Q: One arginine on the target, RNA 2',3'-cyclic phosphodiesterase from Gammaproteobacteria, touches two strands of this 66-residue minibinder and hydrogen-bonds to its last three residues. How do mutations in the binder affect this interface?

Target: MLRLFVGIELPESVRQALSLVREEHPAARWHGPEQLHLTLNFIGSVAPQVAEQMARALEAAPGPAFALQVEGVGYFGSPEQPRIFWAGVAESSPLRVLQRNLETRLLPLGLMPDERPYAPHITLARVRQGIPLQAWLQRYAQLSLPAFPVEHICLYVSRGGAQSVHYEVLQRFALV

Starting binder: MSLYGEPEVYEEDGVYRFRVSIWDDDGSEEPFYSFDAGAPDFNIPPSKDPDFAQRRAEREAERFLF

A: The structures and outcomes all come from computational prediction and have not been checked experimentally.

Q: Binder Arg63, in the helix, lies against target Phe42 and pairs with Asp114, close to Arg116. Does arginine 63 to glutamine leave binding better or worse?

A: Better, by prediction, so it becomes the running best. Gln63 keeps target Phe42 but loses the salt bridge. Relief from repulsion by Arg116 may outweigh that loss in this setting.

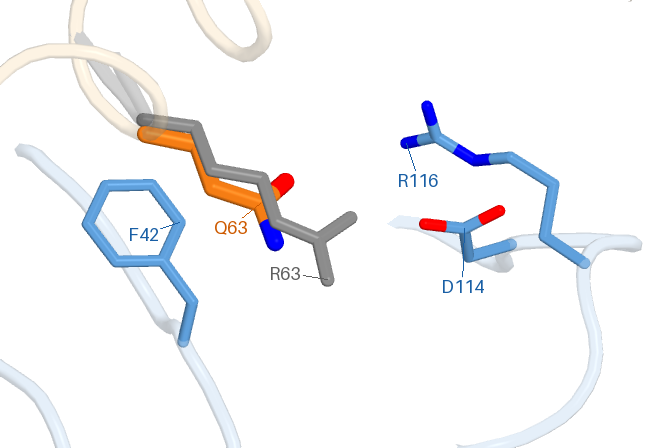
Arginine 63 to glutamine, with the old side chain gray, the new orange, and target Phe42, Asp114 and Arg116 blue. Dashes in these pictures mark polar contacts in a single prediction; the text goes by what most predictions agree on, which may be fewer bonds.

Q: Binder Phe32, on the third strand, nestles among target Arg29, Arg126, Val127 and Arg128. Is the phenylalanine 32 to leucine variant a stronger binder?

A: No, it is predicted to be far weaker. The binder cannot be placed reliably, so its new contacts are unknown. The broad ring probably anchors this patch as leucine cannot.

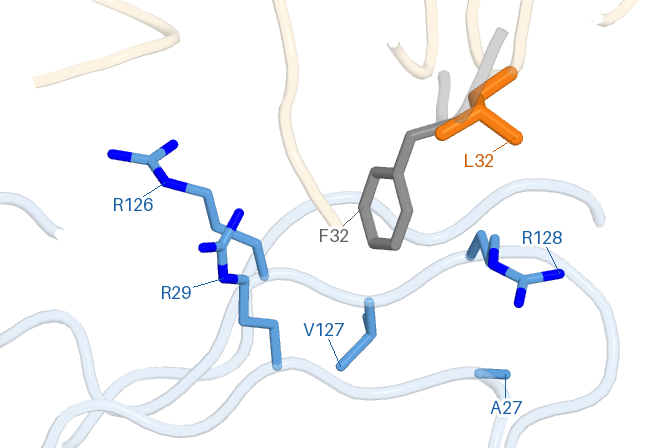
Phenylalanine 32 to leucine, among target Arg29, Arg126, Val127 and Arg128.

Q: Binder Asp26, in a loop, forms a salt bridge with target Arg29. How does aspartate 26 to glycine compare with the running best?

A: It is modelled as binding more weakly. Gly26 makes no lasting contact, and the lost charge pair or a floppier loop could be responsible.

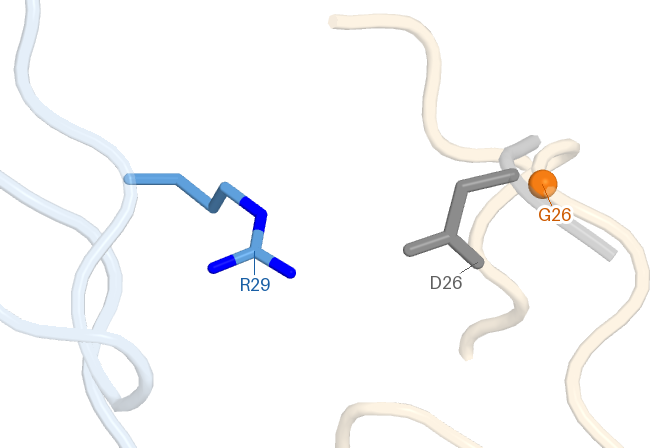
Aspartate 26 to glycine, beside target Arg29.

Q: Binder Asp24, on the second strand, also pairs with Arg29. The binder's terminal Phe66 touches target Phe5, Thr39 and Phe42, its backbone bonding to Arg126 and Tyr167. Do aspartate 24 to glutamate and phenylalanine 66 to isoleucine together make a better or worse binder?

A: A better one in the predictions, and both carry forward. Glu24 keeps the salt bridge. Ile66 sits against target Phe5, Phe42 and Tyr167 and adds a backbone hydrogen bond to His37. The terminus may fit more comfortably, but neither mutation can be credited alone.

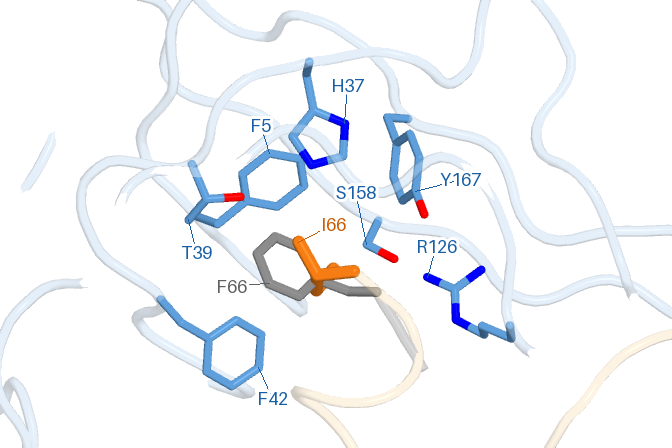
Phenylalanine 66 to isoleucine, among target Phe5, His37, Phe42 and Tyr167.

Q: Binder Glu62, in the helix, touches target Arg3 and Phe42 and hydrogen-bonds to Ser45. Tell me whether glutamate 62 to histidine leaves binding better or worse.

A: Worse, as computed. His62 keeps the packing but loses the Ser45 bonds, and binder Ile66 loses its bond to target His37. A carboxylate likely suits the serine better.

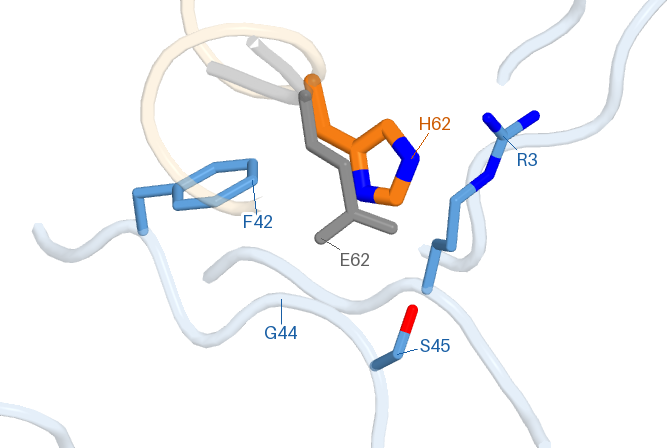
Glutamate 62 to histidine, near target Arg3, Phe42 and Ser45.

Q: Binder Phe52, also helical, just grazes target Met112. Is the phenylalanine 52 to tryptophan variant stronger?

A: No, it is expected to bind about as well, so Phe52 stays. The larger ring rests on Met112, but that contact apparently adds little.

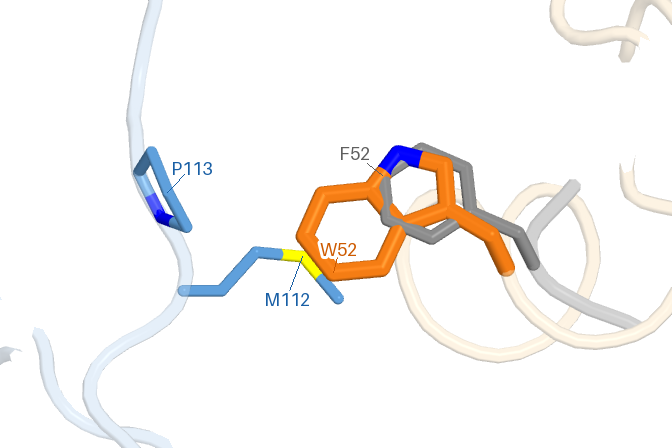
Phenylalanine 52 to tryptophan, beside target Met112 and Pro113.

Q: Binder Ile44, in a loop, leans on target Arg116. Describe how the isoleucine 44 to asparagine variant binds.

A: Far more weakly than the running best, by prediction. Asn44 has no stable partner, and binder Arg56 loses its bridge to target Asp114. A hydrophobic side chain probably suits the carbon stretch of Arg116 better than an amide.

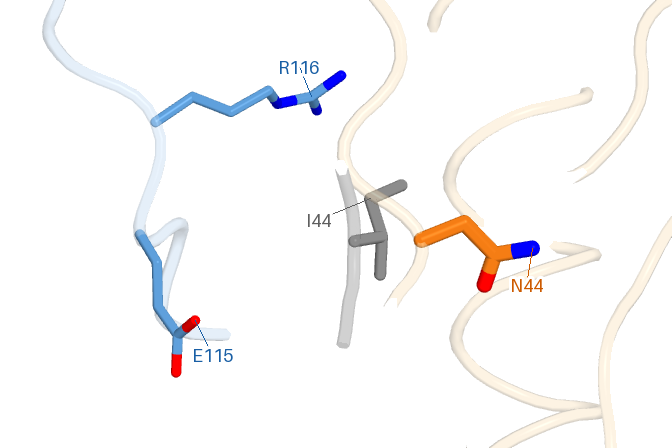
Isoleucine 44 to asparagine, near target Glu115 and Arg116.

Q: Binder Leu3, on the first strand, touches target Arg126. Does leucine 3 to tyrosine make a better or worse binder?

A: A worse one, as modelled. Tyr3 reaches target Arg29 as well, but binder Tyr33 loses target Arg128, and binder Leu65 its bond to target Tyr167. The bulk may unsettle the fit elsewhere.

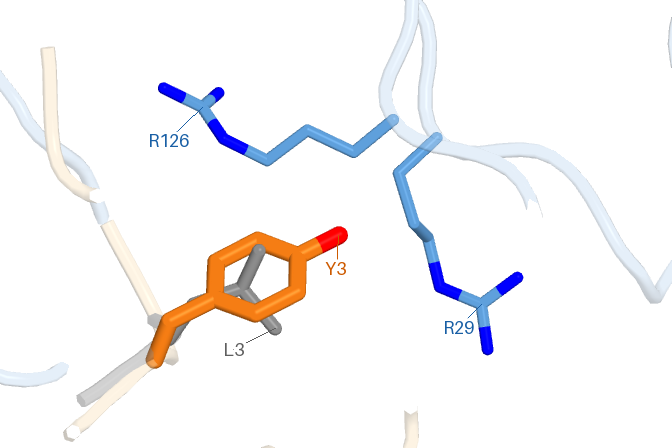
Leucine 3 to tyrosine, beside target Arg29 and Arg126.

Q: Binder Glu60, in the helix, pairs with target Arg116 but lies near the like-charged Asp114. Does glutamate 60 to alanine leave binding better or worse?

A: Predicted binding is far worse. Ala60 holds no contact, while binder Ile44 loses target Arg116 and binder Arg56 loses target Asp114. Glutamate may position Arg116 for its neighbours, outweighing any repulsion.

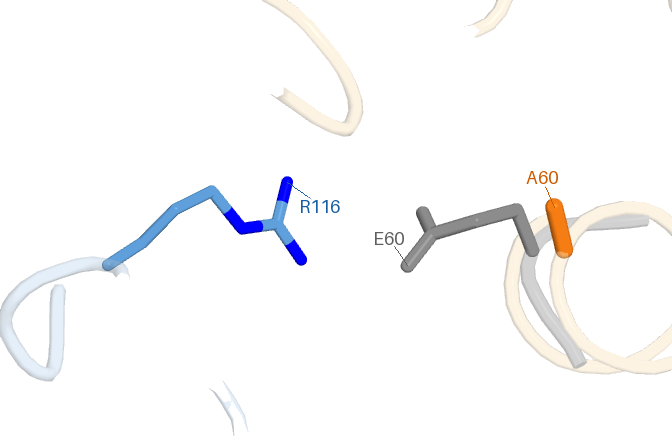
Glutamate 60 to alanine, beside target Arg116.

Q: Binder Glu24 bridges to target Arg29. Is the glutamate 24 to lysine variant stronger?

A: No, its computed binding is far weaker. Lys24 finds no steady partner, and binder Leu3 and Phe32 come off target Arg126. Both acids tried here pair with Arg29, so charge reversal is the likely cause.

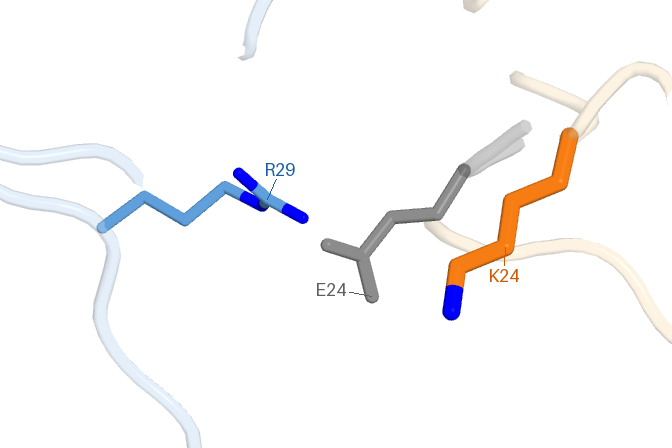
Glutamate 24 to lysine, beside target Arg29.

Q: The binder's own Phe42, in a loop, rests on target Arg83. How does phenylalanine 42 to valine compare with the running best?

A: It is predicted to bind more tightly and is kept. The Val42 backbone hydrogen-bonds to target Arg116, while binder Phe35 now meets target Arg83 and binder Phe64 meets target Ile84. A smaller side chain may let the loop resettle.

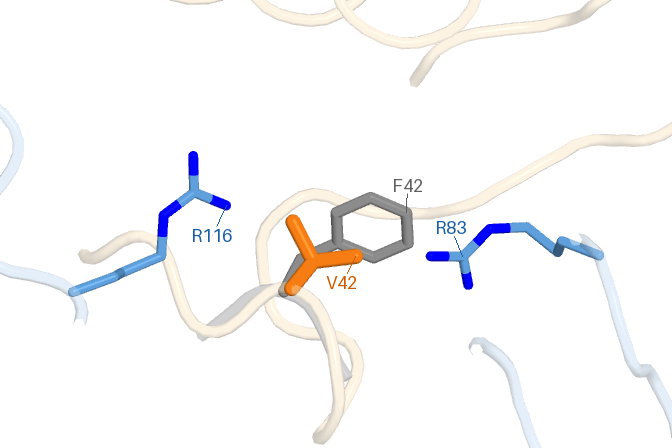
Binder phenylalanine 42 to valine, near target Arg83 and Arg116.

Q: Binder Phe64, late in the helix, contacts target Ile84 and Arg126, its backbone bonding to the latter. Could you assess whether phenylalanine 64 to glutamate makes a better or worse binder?

A: A far better one, by prediction, and the new running best. Glu64 keeps the backbone bond and forms a salt bridge with target Arg83. Binder Phe32 gains target Ala27 and Ala28, though some contacts elsewhere go. An acid plausibly suits these arginines better than a ring.

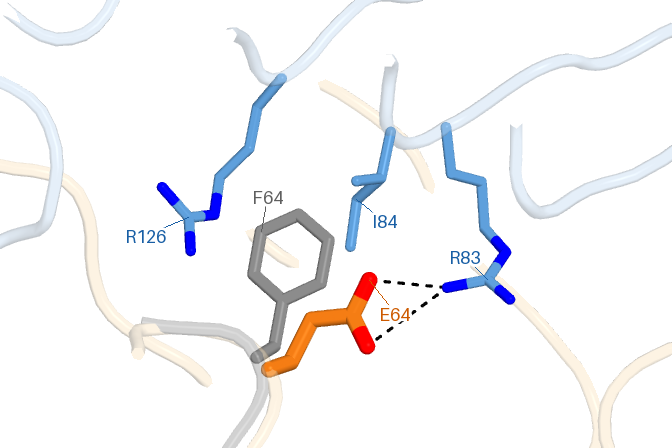
Phenylalanine 64 to glutamate, among target Arg83, Ile84 and Arg126.

Q: Binder Gln63 touches target Phe42. Does the reversal, glutamine 63 to arginine, leave binding better or worse?

A: Neither; modelled binding looks about equal, so Gln63 stays. Arginine regains both the bridge to target Asp114 and its closeness to Arg116. Glutamine's earlier advantage seems to depend on the surrounding sequence, and these contacts don't show why.

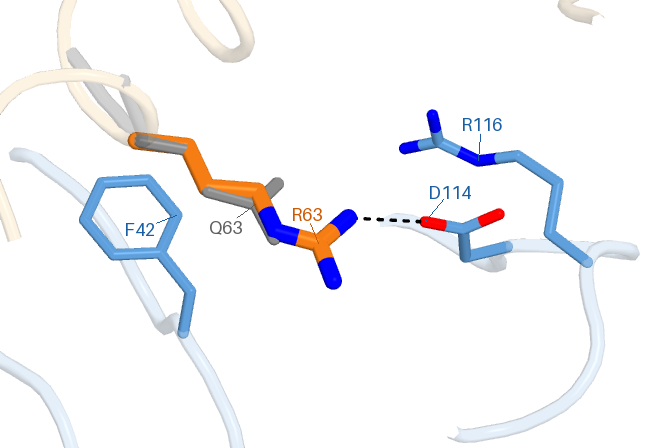
Glutamine 63 to arginine, near target Phe42, Asp114 and Arg116.

Q: Binder Leu65 ends the helix, its backbone bonding to target Arg126 and Tyr167. Is the leucine 65 to methionine variant stronger?

A: No, predicted binding is about the same, and leucine remains. Both bonds persist, presumably because they don't involve the side chain.

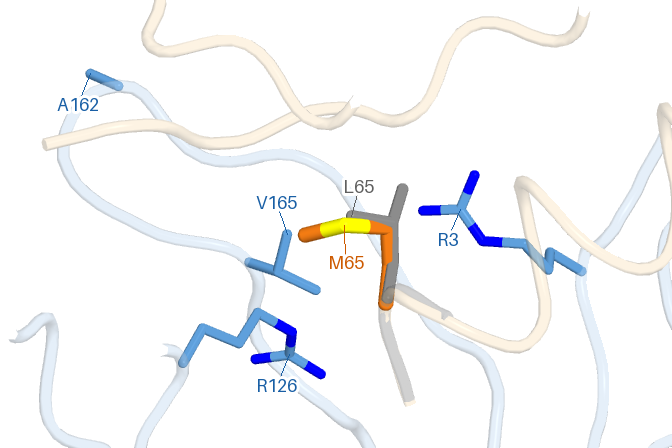
Leucine 65 to methionine, near target Arg3 and Arg126.

Q: Binder Phe35, on the third strand, lies against target Arg83. Describe how the phenylalanine 35 to leucine variant binds.

A: Much as the running best does, by computation, so it isn't adopted. Leu35 also meets Arg83, suggesting the ring is dispensable here.

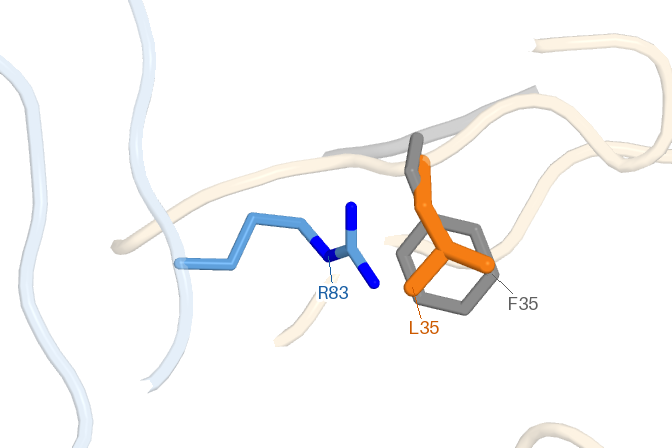
Phenylalanine 35 to leucine, beside target Arg83.

Q: Binder Arg56, in the helix, touches target Met112 and pairs with Asp114 and Glu115, near Arg116. Does arginine 56 to valine make a better or worse binder?

A: Neither; expected binding is comparable, and Arg56 stays. Val56 keeps only target Met112. Losing the salt bridges may be offset by escaping repulsion from Arg116.

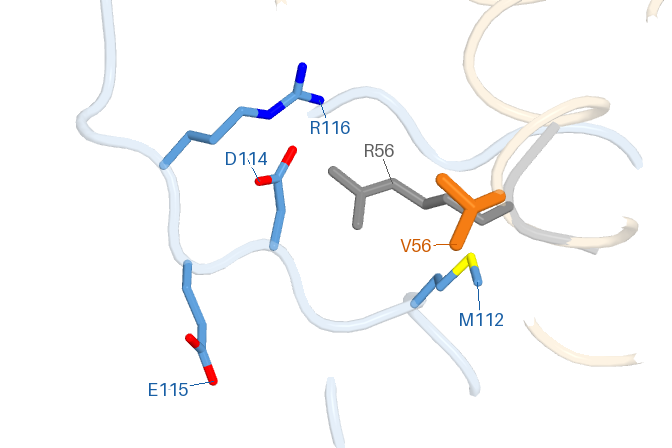
Arginine 56 to valine, near target Met112, Asp114, Glu115 and Arg116.

Q: On the third strand, binder Tyr33 contacts target Arg83 and Arg126, while binder Ser34 only brushes Arg83. Do tyrosine 33 to glutamate and serine 34 to tryptophan leave binding better or worse?

A: Worse, in the predictions. Glu33 keeps both contacts and adds a salt bridge to target Arg126, while Trp34 has no consistent partner. Binder Leu65 loses its backbone bond to Arg126, which may contribute, but the two mutations' effects can't be separated.

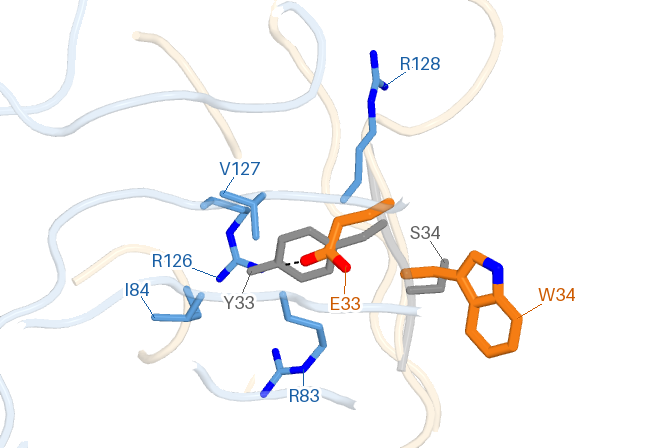
Tyrosine 33 to glutamate and serine 34 to tryptophan, near target Arg83 and Arg126.

Q: Which design comes out best overall?

A: The one carrying Glu24, Val42, Gln63, Glu64 and Ile66. It is predicted to bind far better than the start, with a confidently modelled interface.

Final binder: MSLYGEPEVYEEDGVYRFRVSIWEDDGSEEPFYSFDAGAPDVNIPPSKDPDFAQRRAEREAEQELI

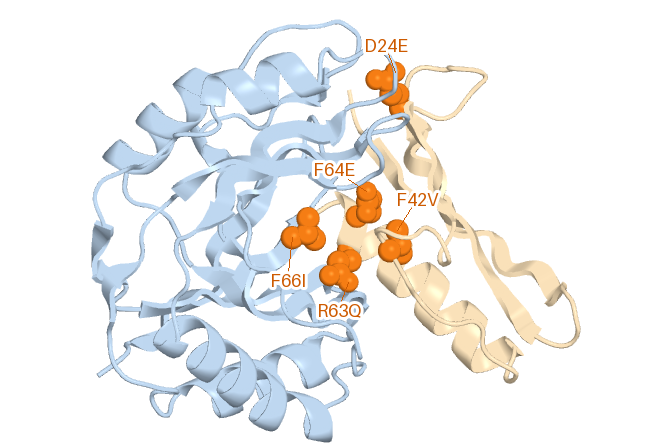
The final complex, with the target pale blue, the binder pale orange and side chains differing from the start as orange spheres.

Q: What does this target want from a binder?

A: The predictions favor acids facing its arginines: binder positions 24 and 26 toward target Arg29, 60 toward Arg116 and 64 toward Arg83, plus glutamate at 62 for target Ser45. They favor an aromatic ring at binder position 32 and a hydrophobic side chain at 44. Compact hydrophobic residues suit 3 and 42, and the best design ends in isoleucine against target Phe5, Phe42 and Tyr167, with nearby binder backbone bonding to Arg126.

Binder positions 35, 52, 56 and 65 tolerate the substitutions tried, and glutamine at 63 does at least as well as arginine. The predictions argue against removing or reversing those acids, shrinking 32, making 44 polar, enlarging 3, or combining glutamate at 33 with tryptophan at 34.